Changing a nanobody against a YciI family protein from Nevskia

The target, a YciI family protein from Nevskia: MKHFLVESTYLVPLATLETVRGAHRVYLQAGIDQGMVLCAGPQASGVGGVILVRGDSQETIEAFFASDPYVREGFARYRYVEFKPVLHAPLLADWTGAA

The starting nanobody, numbered sequentially along the chain: QVQLQESGGGLVQAGGSLRLSCAASGSISNILATGWYRQAPGKEREFVAGISRYGYIGYADSVKGRFTISRDNAKNTVYLQMNSLKPEDTAVYYCAVLKPIRLSSSGFPVGFEYYWGQGTQVTVSS

The two are predicted to dock like this:
């Protein structure tokens, strides 16, 4: 089990991004419901978002995000940072420790 | 194979209301979200509203406050209540379900895929 911080960068104006933002959030919520995505949200700067996600490999995570409306439409570019969650709050033990 | 049956479309005057229904049958146990999309003549299909398996709801900004999505799990049916309809809402409305393409060895989805209904016409006269 591998863990990633995923940073998105918007490639279009916010008005264009908003045409698919609802669908994007429903997509991410489906990932949350399946236990892949821990949380996600827009960066305070407004230039992109952050997603915490787990899976078998970066390739599997990229395949998952290929159907994300932001990626599918070419409205955002995603960057993947793998990390090992060696320190975590107790409430996150299952998400951070799952093999 | 999942099957989607849309109903409730029709002709209505501006300011009026319609309720669309999407009944799902067949392979429904792994549906992760159900949504409504619409396509006006000469335009791309666009998201209208969606509801996730555990009840998260998203709306397009253009319909927020006027449209309400809801679900009856006993009937495997998702509804779109459309109030204060405008001529700009004229489109073919499609129900779509989001399902995993496959599961990885760890049991997590490897991508999601949409399955579409045939659509129902909504026409809003001025």
């Amino acid at each position: 089990m591998k863990h990633f911080l995923v940073e998105s960068t918007y490639l279009v104006p916010l008005a264009t991004l908003e045409t698919v933002r609802g669908a994007h959030r429903v997509y991410l919520q489906a990932g949350i419901d399946q236990g892949m995505v821990l949380c996600a949200g827009p960066q305070a700067s407004g230039v992109g978002g952050v997603i915490l996600v787990r899976g078998d490999s970066q390739e599997t995570i990229e395949a998952f995000f290929a159907s994300d409306p932001y990626v599918r439409e070419g409205f955002a570019r995603y960057r993947y940072v793998e990390f090992k969650p060696v320190l975590h709050a107790p409430l996150l033990a299952d998400w951070t420790g799952a093999a | 194979q999942v099957q989607l049956q849309e109903s409730g479309g029709g002709l209505v005057q501006a300011g009026g209301s319609l309720r669309l229904s999407c009944a799902a049958s067949g392979s429904i146990s792994n549906i992760l979200a159900t949504g409504w999309y619409r396509q006006a003549p000469g335009k791309e299909r666009e998201f209208v509203a969606g509801i996730s398996r555990y009840g998260y709801i998203g709306y397009a900004d253009s319909v927020k406050g006027r449209f309400t999505i809801s679900r009856d799990n006993a009937k495997n049916t998702v509804y779109l209540q459309m109030n204060s309809l405008k001529p700009e809402d004229t489109a073919v409305y499609y129900c779509a379900v989001l399902k995993p393409i496959r599961l990885s060895s760890s049991g997590f989805p490897v991508g999601f895929e949409y399955y579409w209904g045939q659509g129902t016409q909504v026409t809003v006269s001025s």

Every structure and effect described here was computed, not measured.

The first trial altered the binder by F108->N, and its predicted grip on the target loosened. In CDR3, the phenylalanine had rested against the target's M1, G35, M36 and R54. Asparagine traded all of that for a hydrogen bond to target D56, probably poor compensation for a large nonpolar surface.

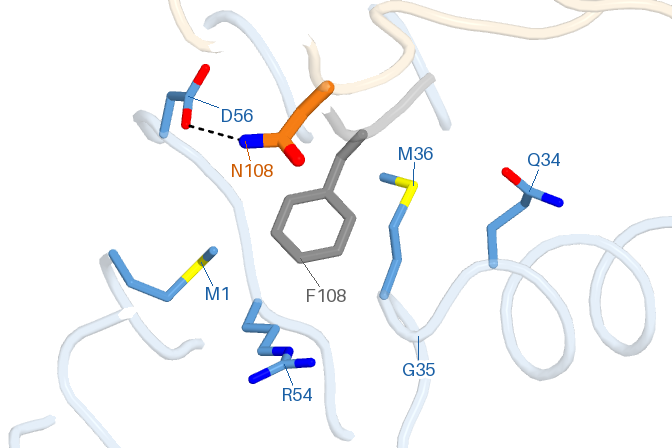
F108->N near target M1, G35, M36, R54 and D56, with the old side chain gray, the new one orange and target residues blue. Each close-up shows one of several predicted models, with close polar atoms joined by dashes; the text counts only contacts that most of the models share.

With A33->D + S105->R, the binder likely ranked far below the parent sequence. A33 in CDR1 had only grazed target V26, and S105 in CDR3 had grazed target D56. Both gave way to larger, charged residues, but the variant could not be placed reliably on the target, so contacts could not explain the drop.

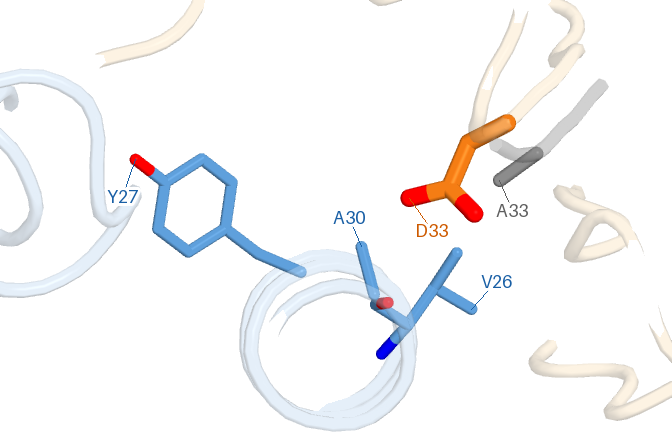
A33->D with target V26, Y27 and A30.

Given S104->F + F112->I, both in CDR3, the binder was predicted to bind more readily. Isoleucine kept contact with the target's helical residues Y27, A30 and F64 and reached Q34, though it lost G31 and a backbone hydrogen bond to S67. F104 found no steady partner, and the hydrogen bonds from binder positions 104 and 106 to target D56 disappeared. These contacts did not readily explain the gain. Both changes were carried forward.

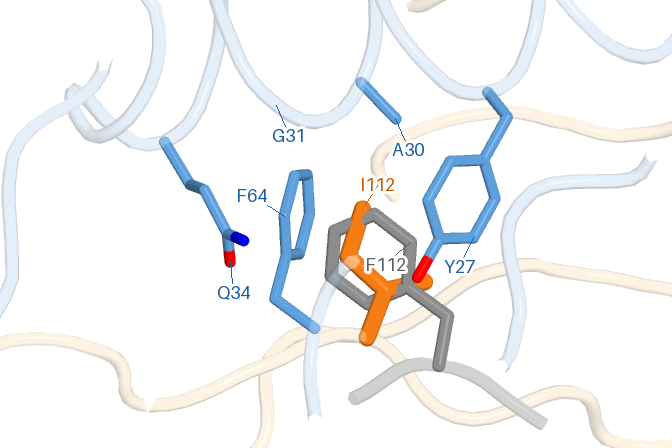
F112->I among target Y27, A30, G31, Q34 and F64.

The Y56->R variant was compared with the new parent sequence, and its predicted binding was worse. The CDR2 tyrosine had lain along target R25, V26 and Q29, while arginine touched only Q29. Bringing a positive charge near R25 may have mattered more than the lost contacts.

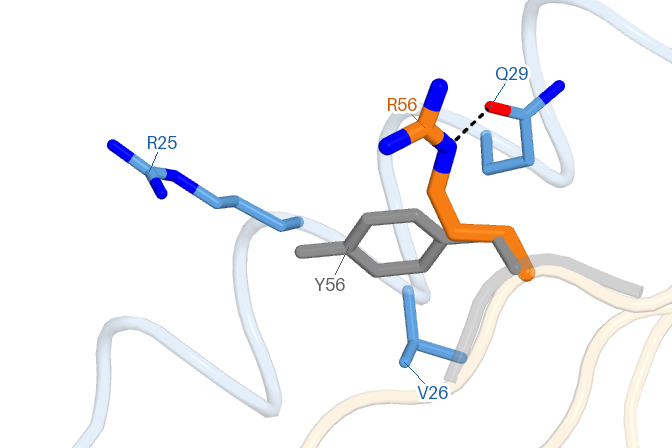
Y56->R beside target R25, V26 and Q29.

The predicted effect of G111->L + Y114->V, in CDR3, was weaker binding. Leucine lost the glycine's backbone hydrogen bond to target Q34. Valine gave up the tyrosine's contact with target Y27 and only brushed R72. Either loss could have been responsible, and a new salt bridge from binder D61 to target R21 did not make up the difference.

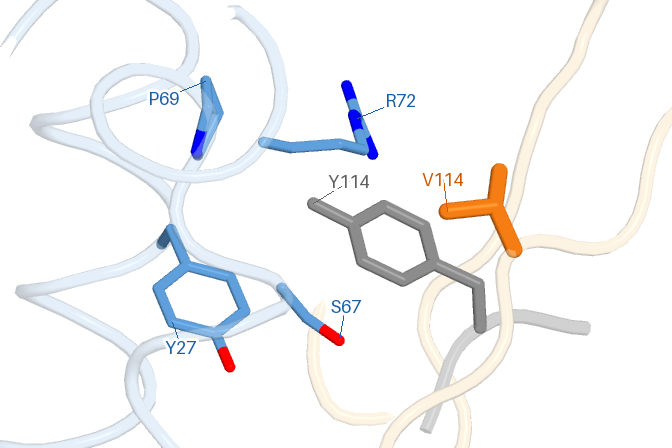
Y114->V with target Y27, S67, P69 and R72.

The binder was next altered by L32->F + R53->G, which tightened its modelled grip. In CDR1, leucine had reached only target A30 and Q34, whereas phenylalanine also covered Y27, G31 and F64. Position 53 in CDR2 just grazed target D33 before and after, and binder S106 regained its hydrogen bond to target D56. A ring filling out this largely nonpolar patch was a plausible cause, though the changes were not tested separately. Both were kept.

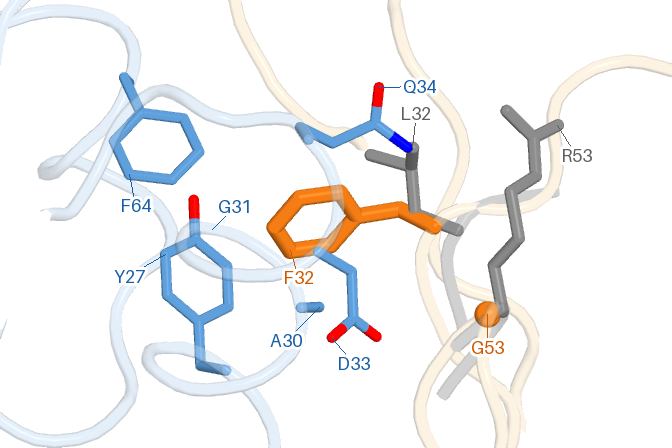
L32->F + R53->G near target Y27, A30, G31, D33, Q34 and F64, with the old binder laid onto the new pose.

With Y114->M, the binder likely fell below the parent sequence. The tyrosine now leaned on target S67 and R72 and hydrogen-bonded to the S67 backbone. Methionine, with no ring or hydroxyl, kept only a faint touch on R72, and binder F32 lost contact with target Y27 and G31. The tyrosine may therefore have steadied more than its own corner.

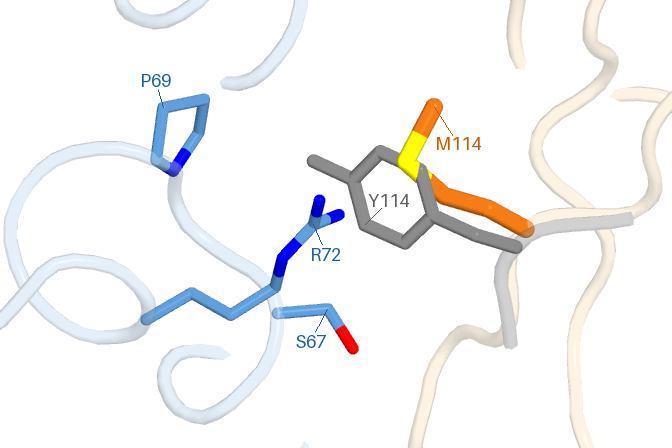
Y114->M beside target S67, P69 and R72.

Carrying F104->S, a return to the starting residue, the binder was expected to bind more readily. The phenylalanine had by now settled against target D56 and T60. Serine restored the hydrogen bond to D56, and binder P109 picked up target Q34. A small hydroxyl probably suited this acidic loop residue better than a ring did, which also suggested that the earlier paired gain came from I112. The serine joined the parent sequence.

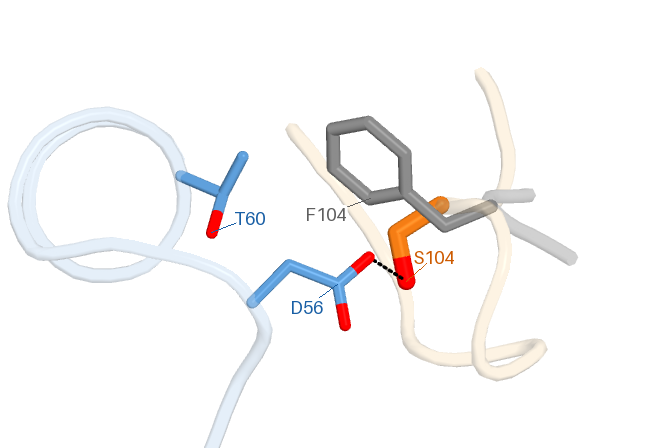
F104->S with target D56 and T60.

Set against that parent sequence, the Y54->M variant was judged about equivalent in predicted binding and was not kept. Both residues at this CDR2 position lay against target D33 and hydrogen-bonded to it through the backbone, a bond that needs no particular side chain.

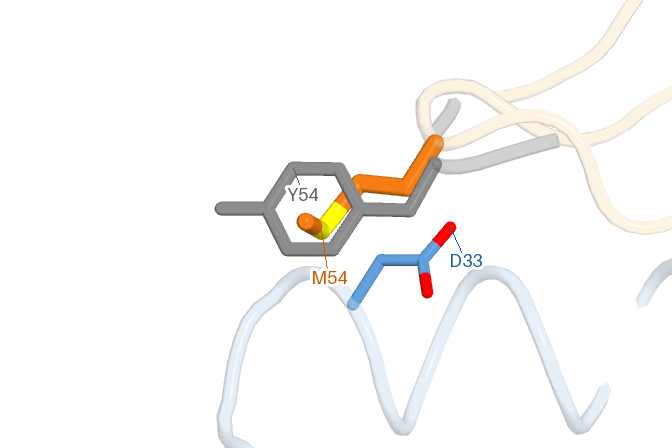
Y54->M next to target D33.

The expected effect of Y56->H was binding neither stronger nor weaker, so tyrosine stayed. Histidine kept target Q29 but let go of R25 and V26. Arginine had lost the same contacts and fared worse, which pointed to its charge or length as the problem.

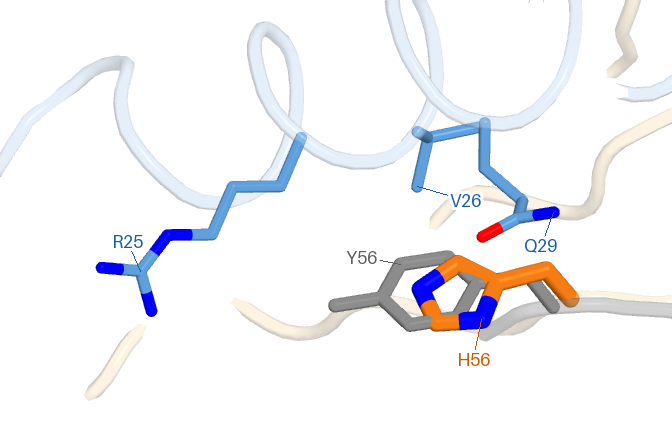
Y56->H beside target R25, V26 and Q29.

Altering the binder by I112->F loosened its predicted grip. Both side chains touched target Y27, F64 and S67, but with phenylalanine the backbone hydrogen bond from position 112 to S67 was lost, as was the bond from binder Y114 to the S67 backbone. The bulkier ring may have nudged CDR3 out of position on a patch it shared with binder F32.

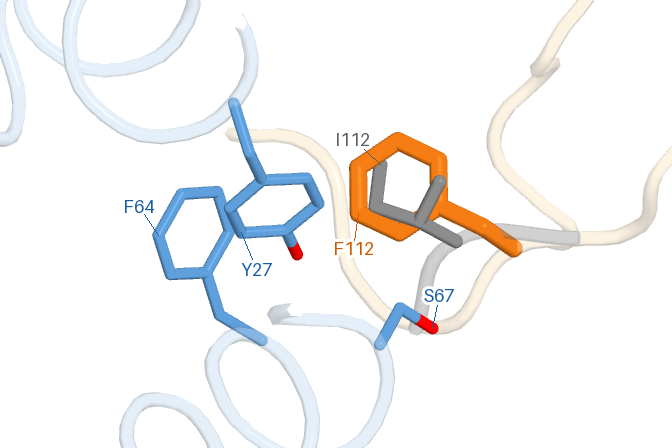
I112->F among target Y27, F64 and S67.

With G50->K + S105->R, the binder likely ranked far below the parent sequence. In CDR2, lysine pressed on target V26, which glycine had only skimmed, putting a charged residue against a nonpolar one. S105 had hydrogen-bonded to target D56 through both backbone and side chain, while arginine hardly reached it despite the opposite charge. Both trials containing S105->R did very poorly, but neither isolated it.

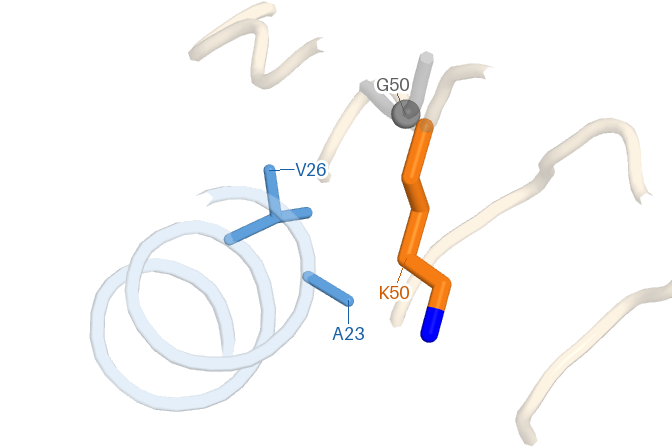
G50->K with target A23 and V26.

Given G53->R + S104->T, the binder was predicted to bind less readily. Arginine lost the backbone hydrogen bond that G53 now made to target D33, and only brushed D33 and Q34. Threonine still bonded to target D56, but neighboring S105 lost a hydrogen bond there, and binder P109 left target Q34. Extra bulk at either position could have disturbed the fit.

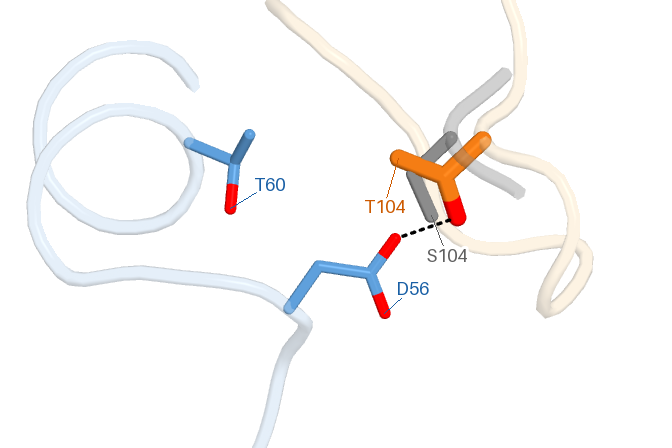
S104->T with target D56 and T60.

The F108->R + V110->A variant was weighed against the parent sequence, and its computed binding was far worse. Of the phenylalanine's target partners M1, G35, M36, R54 and G55, arginine held only M36, and its positive charge sat close to R54. Alanine, also in CDR3, nearly lost the valine's contact with target T60. Lost packing and charge repulsion probably added up.

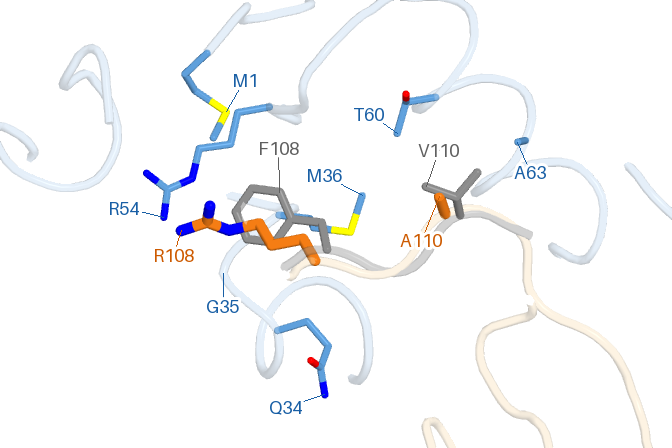
F108->R + V110->A among target M1, Q34, G35, M36, R54, T60 and A63.

The modelled effect of F32->Q + Y56->E was weaker binding. Polar glutamine kept only target Q34 out of the broad patch the ring had covered, and glutamate kept only Q29. Since histidine had shed the same contacts at binder position 56 without evident cost, F32->Q was the likelier cause, though glutamate's charge could have contributed.

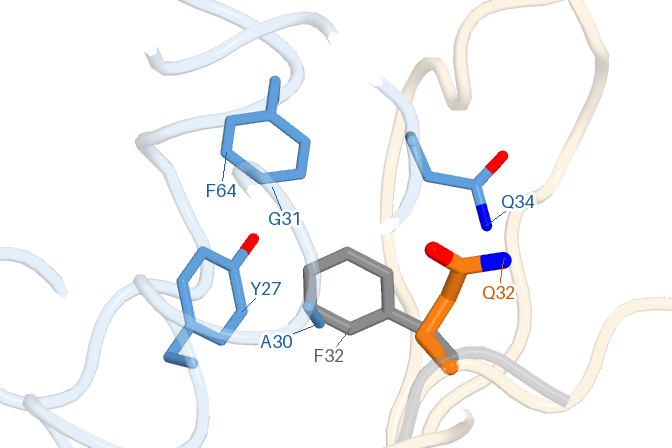
F32->Q among target Y27, A30, G31, Q34 and F64.

Altered by S52->Y + F108->V, the binder had a far looser predicted grip. S52 in CDR2 had sat against target A30 and hydrogen-bonded to D33. Tyrosine may have been too large there, and valine too small to span the F108 site around target M36. With no dependable binding arrangement in the prediction, neither idea could be checked.

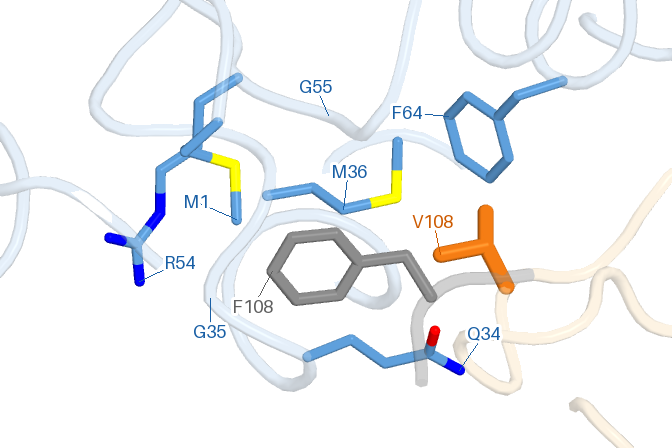
F108->V with target M1, Q34, G35, M36, R54, G55 and F64.

With Y56->N, the binder likely ranked alongside the parent sequence, which was retained. Asparagine left target R25 and V26, stayed on Q29 and added a hydrogen bond to D33. Like histidine, it suggested that a smaller neutral, polar residue was enough here.

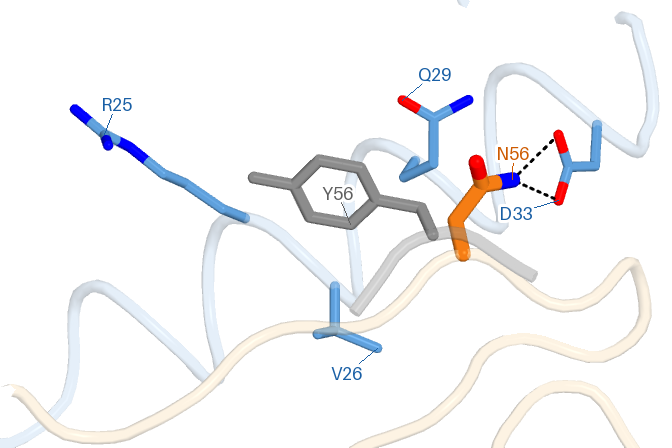
Y56->N beside target R25, V26, Q29 and D33.

Carrying Y54->W, the binder was expected to bind about as before, and the change was not kept. Tryptophan made the same side-chain contact and backbone hydrogen bond with target D33 as tyrosine, and its larger ring found no additional partner.

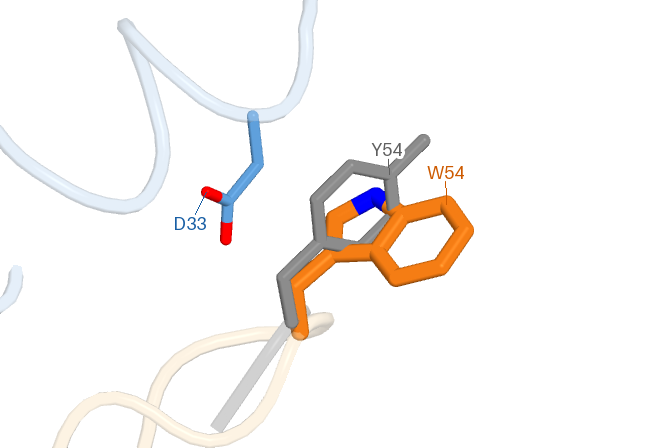
Y54->W next to target D33.

The best design overall carried L32->F + R53->G + F112->I, with S104 back as it began. It had a confidently modelled interface and was predicted to bind far better than the starting nanobody.

Its sequence: QVQLQESGGGLVQAGGSLRLSCAASGSISNIFATGWYRQAPGKEREFVAGISGYGYIGYADSVKGRFTISRDNAKNTVYLQMNSLKPEDTAVYYCAVLKPIRLSSSGFPVGIEYYWGQGTQVTVSS

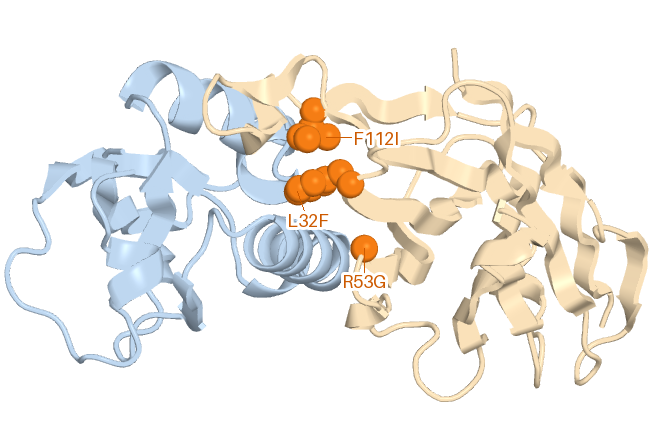
The final complex, with the target pale blue, the binder pale orange and side chains that differ from the start as orange spheres.

For this target, the predictions favored nonpolar cover in two places. The helical patch around target Y27, A30 and F64 was best served by phenylalanine at binder position 32 with the smaller isoleucine at 112. The site formed by target M1, G35, M36, R54 and G55 called for binder F108, as every variant replacing it did worse. Binder Y114 added a ring against target R72 and a hydrogen bond to the S67 backbone.

At the target's acidic residues, the predictions favored small hydrogen-bonding partners: binder serines 104 to 106 for D56, and binder S52 with the backbones of G53 and Y54 for D33. There was latitude at binder position 54, which accepted methionine or tryptophan, and at 56, which accepted histidine or asparagine. They argued against bulk in the serine stretch, polar replacements for the two phenylalanines, and positive charge near target R25 or R54, although several of these warnings rested on paired changes.